Engineer: The target is an Ada DNA repair metal-binding domain-containing protein from Actinomycetota, possibly just one domain: MPGATVILMSLMITAMRRSIWLLLIGAVGGVAWGWWRDHNAPPSPSAPPEWPPLEPVTVEPVADVAHWVPSNDDGSCPPNHPIKANDKSNIFHVPGGRFYERTKAERCYQTAEAALADGYRKAKA

The starting nanobody, numbered sequentially along its chain, is: QLQLVESGGGLVQAGGSMRLSCAASRNIIDYIMGWHRQAPGKQRELVAKIRGTNANYADSVKGRFTISRDNTKNTVYLQMNSLKVEDTAVYYCAADSRYGPIRYWGQGTQVTVSS

A model of the two together, with the target as the first chain:
Amino acid sequence: MPGATVILMSLMITAMRRSIWLLLIGAVGGVAWGWWRDHNAPPSPSAPPEWPPLEPVTVEPVADVAHWVPSNDDGSCPPNHPIKANDKSNIFHVPGGRFYERTKAERCYQTAEAALADGYRKAKA
Amino acid sequence: QLQLVESGGGLVQAGGSMRLSCAASRNIIDYIMGWHRQAPGKQRELVAKIRGTNANYADSVKGRFTISRDNTKNTVYLQMNSLKVEDTAVYYCAADSRYGPIRYWGQGTQVTVSS
């Protein structure tokens, strides 16, 4: 009786392997057919105007002279960038000014000239 | 990387009006957006900047130019009225990151004001 049991298990395993191979071939064929259809579909006849290519431009790299850094969380500026620029008022303050210490900056500039170039006005005091 | 593309430049008579547009490749809500210009033989100068709704202008253009932004279209505009021959320049869109000292530039658009 063991021989009949082994033969039946072998036939079931073979049928399962054949079914698995057929499912795999069908899945691969379906994916390949879907890919082919997607890549060979004609383009839409009323495609929107194409933007110019969004390629990197070699002109004006981001490392061009960086005269400012963001302020610290408390609104203070690091020593190398002592010029406090406040965006709400559009005013910058220099060290030694009357209101310098209590000013909360958004940007910290290396020099007053850099802050002027970015459109800030110097504090009168 | 943020990419900026200017449009709307061209030739206009003195006293006329022109509107420049700057399209950004992604959301600009956290950027300080600006327009700069460079006339022949001169250094590039800030014309206008906008952060949120707070706009600031160079003295030479106050009352004539208006900067605005549409964050839903990722676009910044410069409306230029009462144009003068002195306004002739290449106009550049700029975007300043809030997270570091990084400024992105567009390629520029020529504005020519004839008398």

Analyst: All structures and binding effects here are computed, not measured.

Engineer: The binder's I32 in CDR1 grazes target D87 and R107, and its R98 in CDR3 grazes target P70. Do I32R and R98L favour or disfavour complex formation?

Analyst: They strongly favour it in the prediction, making this candidate the running best. R32 packs against both target residues and salt-bridges D87, despite R107's like charge; L98 still only grazes P70. The pose shifts: binder R51 gains a salt bridge to target E106, and binder D96 and P101 meet target W68 and V69, respectively. Charge pairing plausibly helps, but the swaps come together.

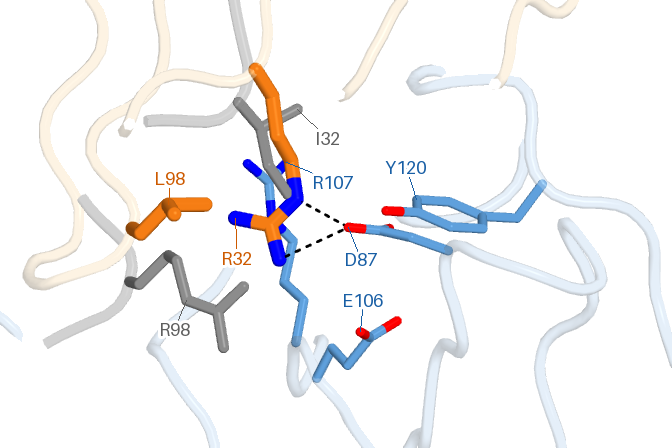
I32R and R98L with target D87, E106, R107 and Y120; old side chains are gray, new ones orange and target residues blue. Throughout, dashed lines are the polar contacts of just the one model drawn; some don't hold up in repeat predictions, and the text doesn't count them.

Engineer: The binder's S97 in CDR3 brushes target W68. Should S97L go into affinity maturation?

Analyst: No; it is predicted to undermine binding severely. Leucine still only brushes W68, and binder P101 gains packing against target P70. These contacts don't explain the loss.

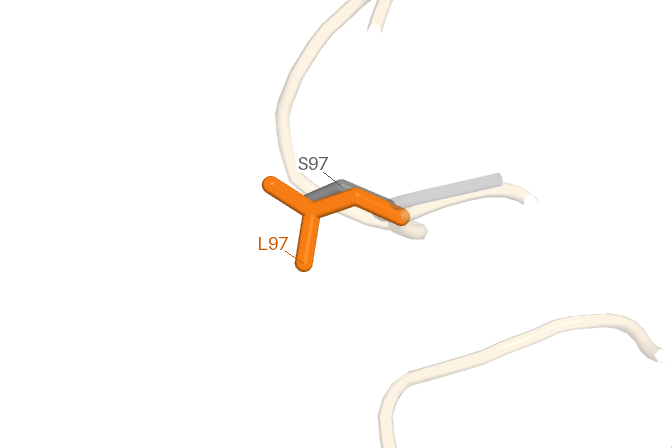
S97L, with no target residue close enough to draw.

Engineer: Binder R32 lies against target D87 and R107. Does binding go down after R32N?

Analyst: Yes, predicted binding drops sharply. Asparagine hardly reaches either residue, and the salt bridges to target D87 from this position and to target E106 from binder R51 disappear. Arginine's length and charge probably both matter.

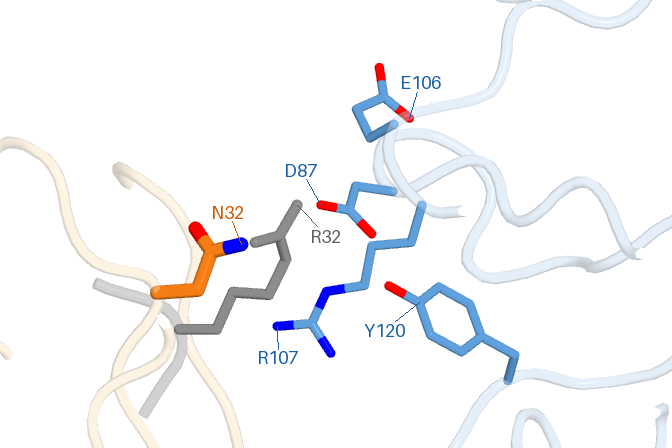
R32N with target D87, E106, R107 and Y120.

Engineer: In CDR3, L98 skims target P70 and I102 skims target W68. Are L98R and I102L likely to make the binder stickier?

Analyst: No, it is expected to be much less sticky. R98 now skims target W68, and L102 target D64 and V65. Binder D96 and P101 lose their packing against target W68 and V69, suggesting a less well seated loop, though neither swap can be singled out.

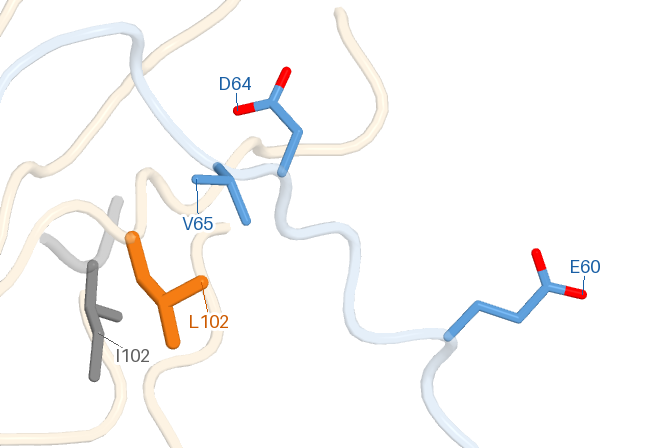
I102L with target E60, D64 and V65.

Engineer: The binder's R103 in CDR3 salt-bridges target D118, near the target's positive R107. Does binding survive R103W intact?

Analyst: No, modelled binding weakens greatly. No reliable pose emerges, so the new contacts are unknown. Tryptophan cannot supply the salt bridge, which may be the cause.

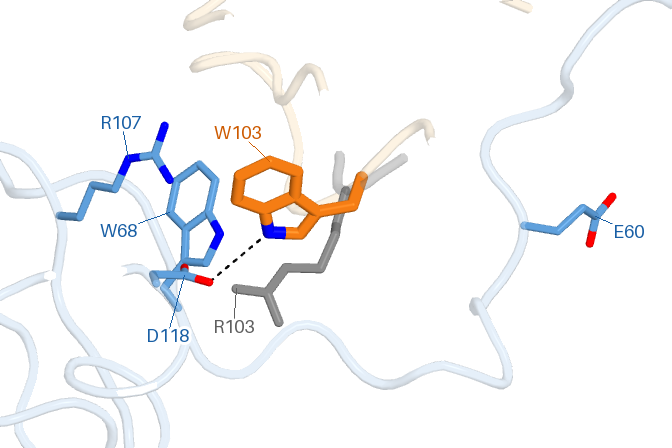
R103W with target E60, W68, R107 and D118.

Engineer: Binder R32 pairs with target D87. In CDR2, K49 hydrogen-bonds to the target's N90 and D118 backbone and rests against its G119. Evaluate R32T with K49P: better binder, worse or equivalent?

Analyst: A far worse binder by prediction, with no dependable pose. Both positive charges go, and proline cannot donate lysine's hydrogen bonds and may distort the backbone. Either swap could be responsible.

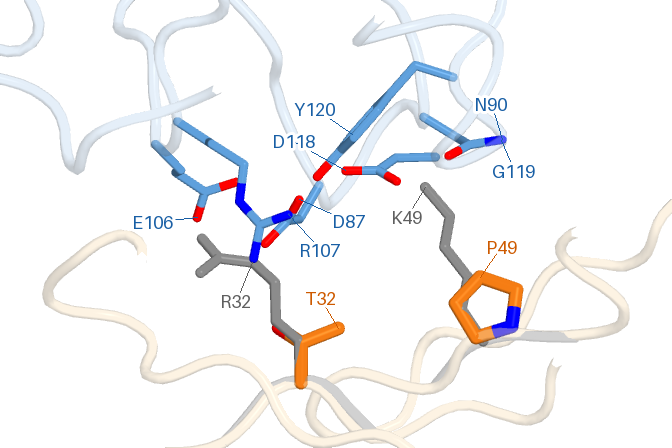
K49P and R32T laid onto the earlier pose, with target D87, N90, E106, R107, D118, G119 and Y120.

Engineer: The binder's R51 in CDR2 salt-bridges target D87 and E106. Is complex formation favoured or disfavoured by R51P?

Analyst: Disfavoured, as computed. Proline keeps packing against D87 but makes neither bridge, and binder N54 loses its hydrogen bond to that residue's backbone. This acidic patch seems to need a positive partner.

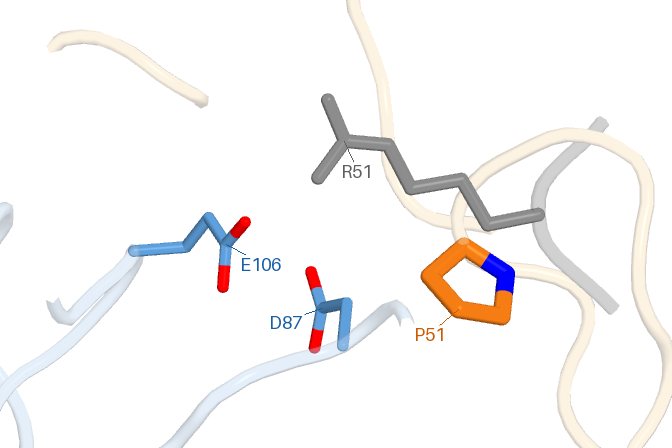
R51P with target D87 and E106.

Engineer: Binder R103 pairs with target D118. Does R103Y belong in affinity maturation?

Analyst: No; predicted binding suffers badly. Tyrosine hydrogen-bonds to target W68 and D118 and packs against W68. Binder R32 gains bonds to target D118 and Y120, but stops packing against target R107, while binder D96 loses packing against target W68 and R107. The new bonds apparently cannot replace the original charge pair and packing.

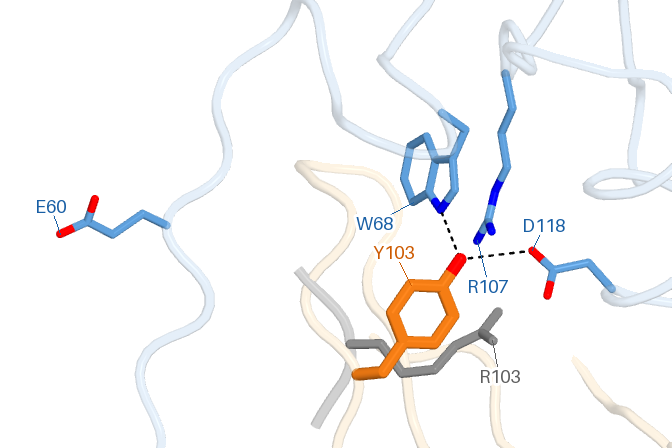
R103Y with target E60, W68, R107 and D118.

Engineer: The binder's Y104 in CDR3 has no lasting target contact. Does binding fall with Y104V?

Analyst: Yes, it falls in the prediction. Valine makes no lasting contact either, but the pose shifts. Direct contacts offer no explanation; tyrosine may support the loop's shape.

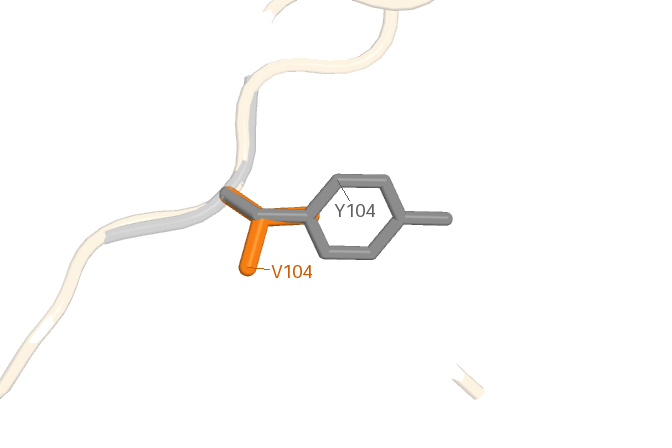
Y104V, with the old binder laid onto the new pose and no target residue near enough to draw.

Engineer: Binder R32 bridges to target D87, while G100 in CDR3 lightly touches target W68 and P70. Are R32I and G100E likely to increase stickiness?

Analyst: No, this candidate is modelled as less sticky. E100 keeps those light touches, I32 only grazes target D87 and R107, and binder R51 loses its bridge to target E106. That echoes R32N and suggests the missing arginine matters, though G100E's share is unknown.

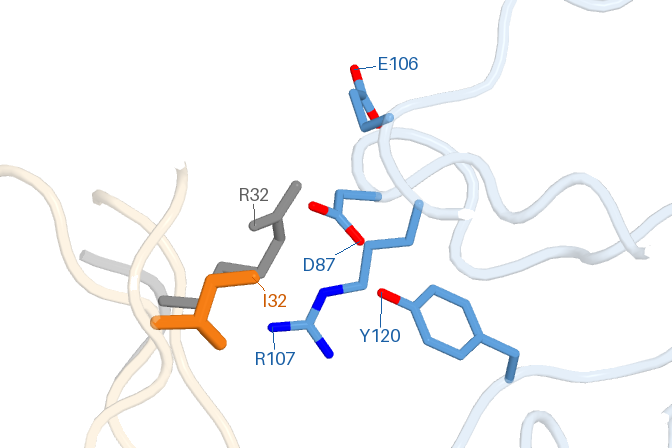
R32I with target D87, E106, R107 and Y120.

Engineer: In CDR2, N54 hydrogen-bonds to the target backbone at D87 and K88, and N56 rests against target N90. Does binding withstand N54G with N56D?

Analyst: No, computed binding weakens drastically, and the pose is too uncertain to read. Glycine removes a hydrogen-bonding side chain, and aspartate replaces an amide with a negative charge; either might hurt.

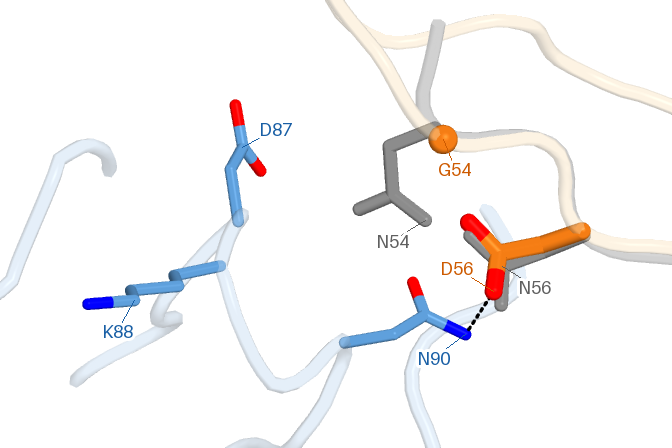
N56D and N54G with target D87, K88 and N90.

Engineer: The binder's G52 in CDR2 makes no consistent target contact. Is G52D better, worse or equivalent?

Analyst: Better, by prediction, so it joins I32R and R98L in the running best. Aspartate makes no consistent contact either, and binder D96 loses packing against target R107. The contacts don't account for the gain; an effect on loop shape is one possibility.

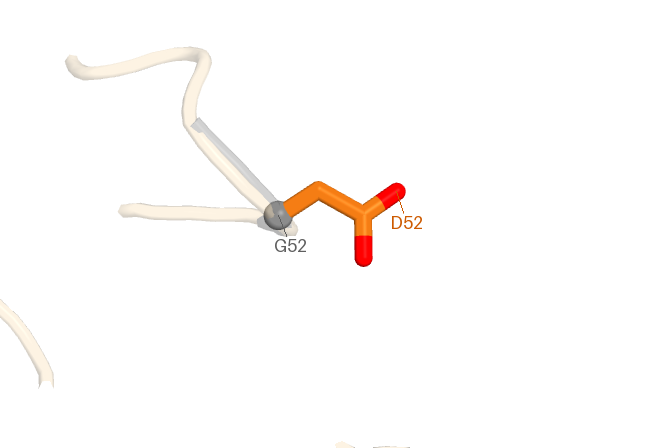
G52D, with the old binder laid onto the new pose and no target residue near enough to draw.

Engineer: The binder's Y99 in CDR3 brushes target P70. Does Y99P favour or disfavour the complex?

Analyst: It heavily disfavours the modelled complex. Proline brushes target W68 and P70. Binder R32 gains a hydrogen bond to target Y120 but loses packing against target D87, and binder P101 no longer packs against target V69. Proline may constrain the loop unhelpfully.

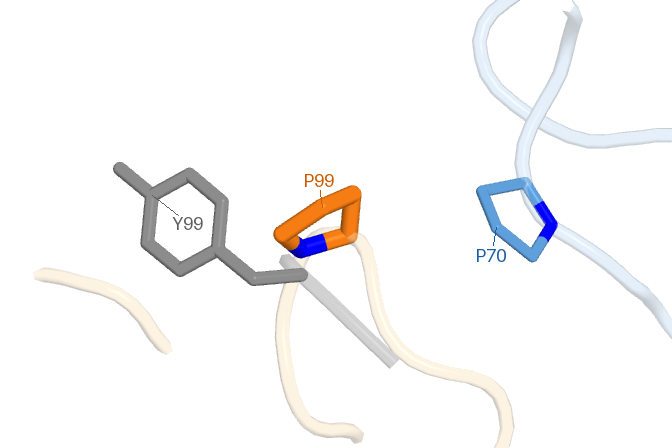
Y99P with target P70, the old binder laid onto the new pose.

Engineer: Binder R103 now packs against target W68 while bridging to target D118. Should R103H enter affinity maturation?

Analyst: No; it is expected to erode binding greatly. Histidine only skims target D64, and the pose shifts. Binder R32 and P101 gain contacts with target Y120 and W68, respectively, but R32 loses packing against target D87 and R107, as does framework L46 against target D118. Shorter and mostly neutral, histidine probably cannot stand in for arginine.

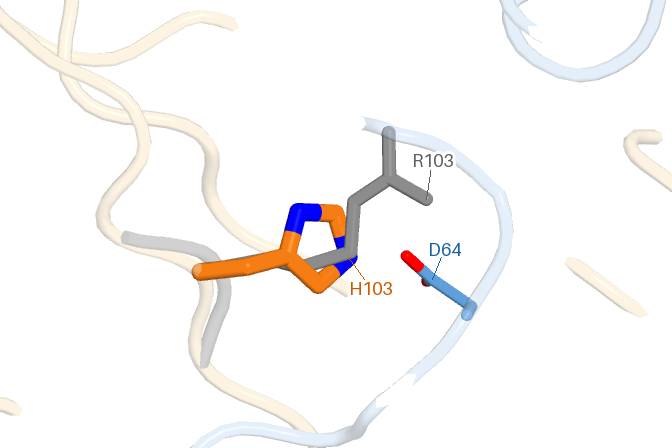
R103H with target D64, the old binder laid onto the new pose.

Engineer: Binder R32 sits against target D87 and R107, and binder L98 grazes target P70. Does binding go down with R32I and L98R?

Analyst: Yes, predicted binding falls steeply. In a shifted pose, I32 loses the D87 bridge and R98 grazes target W68. Binder D96 trades packing against target W68 for R107, binder P101 trades target V69 for W68, and binder K49 comes off target G119. G52D apparently cannot compensate for reverting this pair.

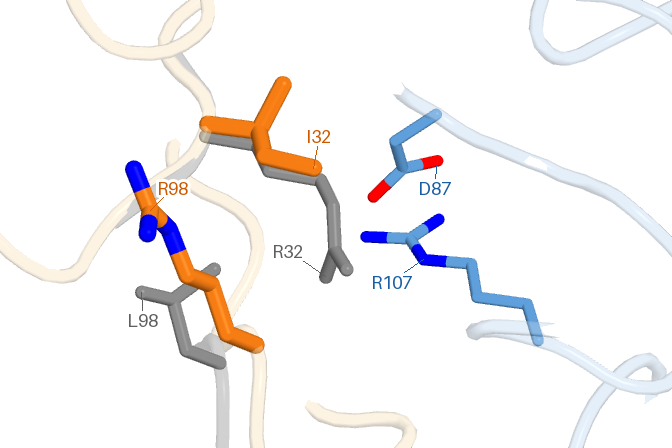
R32I and L98R with target D87 and R107, the old binder laid onto the new pose.

Engineer: Binder R32 salt-bridges target D87, and binder N54 bonds to the target backbone at D87 and K88. Would R32H with N54T be stickier?

Analyst: No, far less sticky in the prediction. H32 hydrogen-bonds to target D87 and R107, T54 has no stable contact, and binder R51 loses its bridge to target E106. The shifted pose adds a backbone hydrogen bond between binder P101 and target A66, and packs binder Y104 against target A63. The lost bonds probably outweigh these, though the swaps aren't separated.

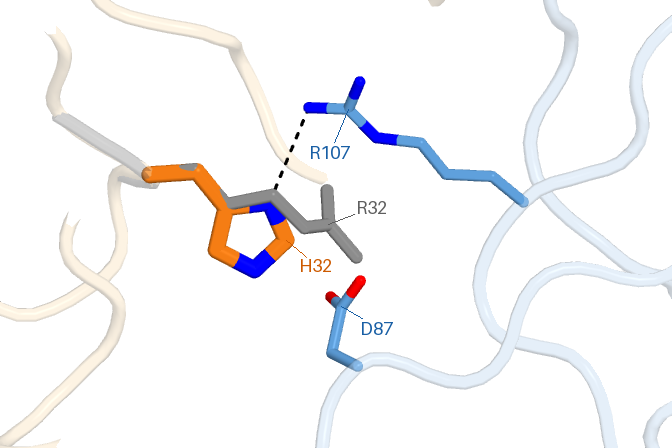
R32H with target D87 and R107, the old binder laid onto the new pose.

Engineer: Which candidate is best overall?

Analyst: The one carrying I32R, G52D and R98L, predicted to bind far better than the start, with a confidently modelled interface: QLQLVESGGGLVQAGGSMRLSCAASRNIIDYRMGWHRQAPGKQRELVAKIRDTNANYADSVKGRFTISRDNTKNTVYLQMNSLKVEDTAVYYCAADSLYGPIRYWGQGTQVTVSS

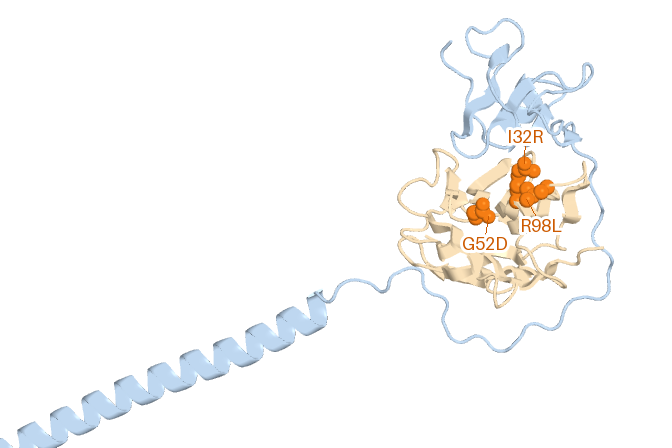
The whole final complex, target pale blue and binder pale orange, with side chains that differ from the start as orange spheres.

Engineer: What does this target want from a binder?

Analyst: The predictions favour long, positive side chains facing its acidic residues: binder R32 at target D87, R51 at target D87 and E106, and R103 at target D118. Around them, they favour hydrogen-bond donors, with binder K49 and N56 at target N90 and binder N54 at the target's D87 and K88 backbone. Binder D96 pairs with target R107 and packs against target W68, while binder P101 and L46 rest against target V69 and D118.

They also favour aspartate at binder position 52, for unclear reasons; L98 is retained, but its own contribution is never isolated. They argue against replacing the interface arginines, even with residues that hydrogen-bond, and against proline at binder positions 51 or 99. Binder S97, Y99 and Y104 also call for caution: they have little target contact, yet the swap at each lowers predicted binding.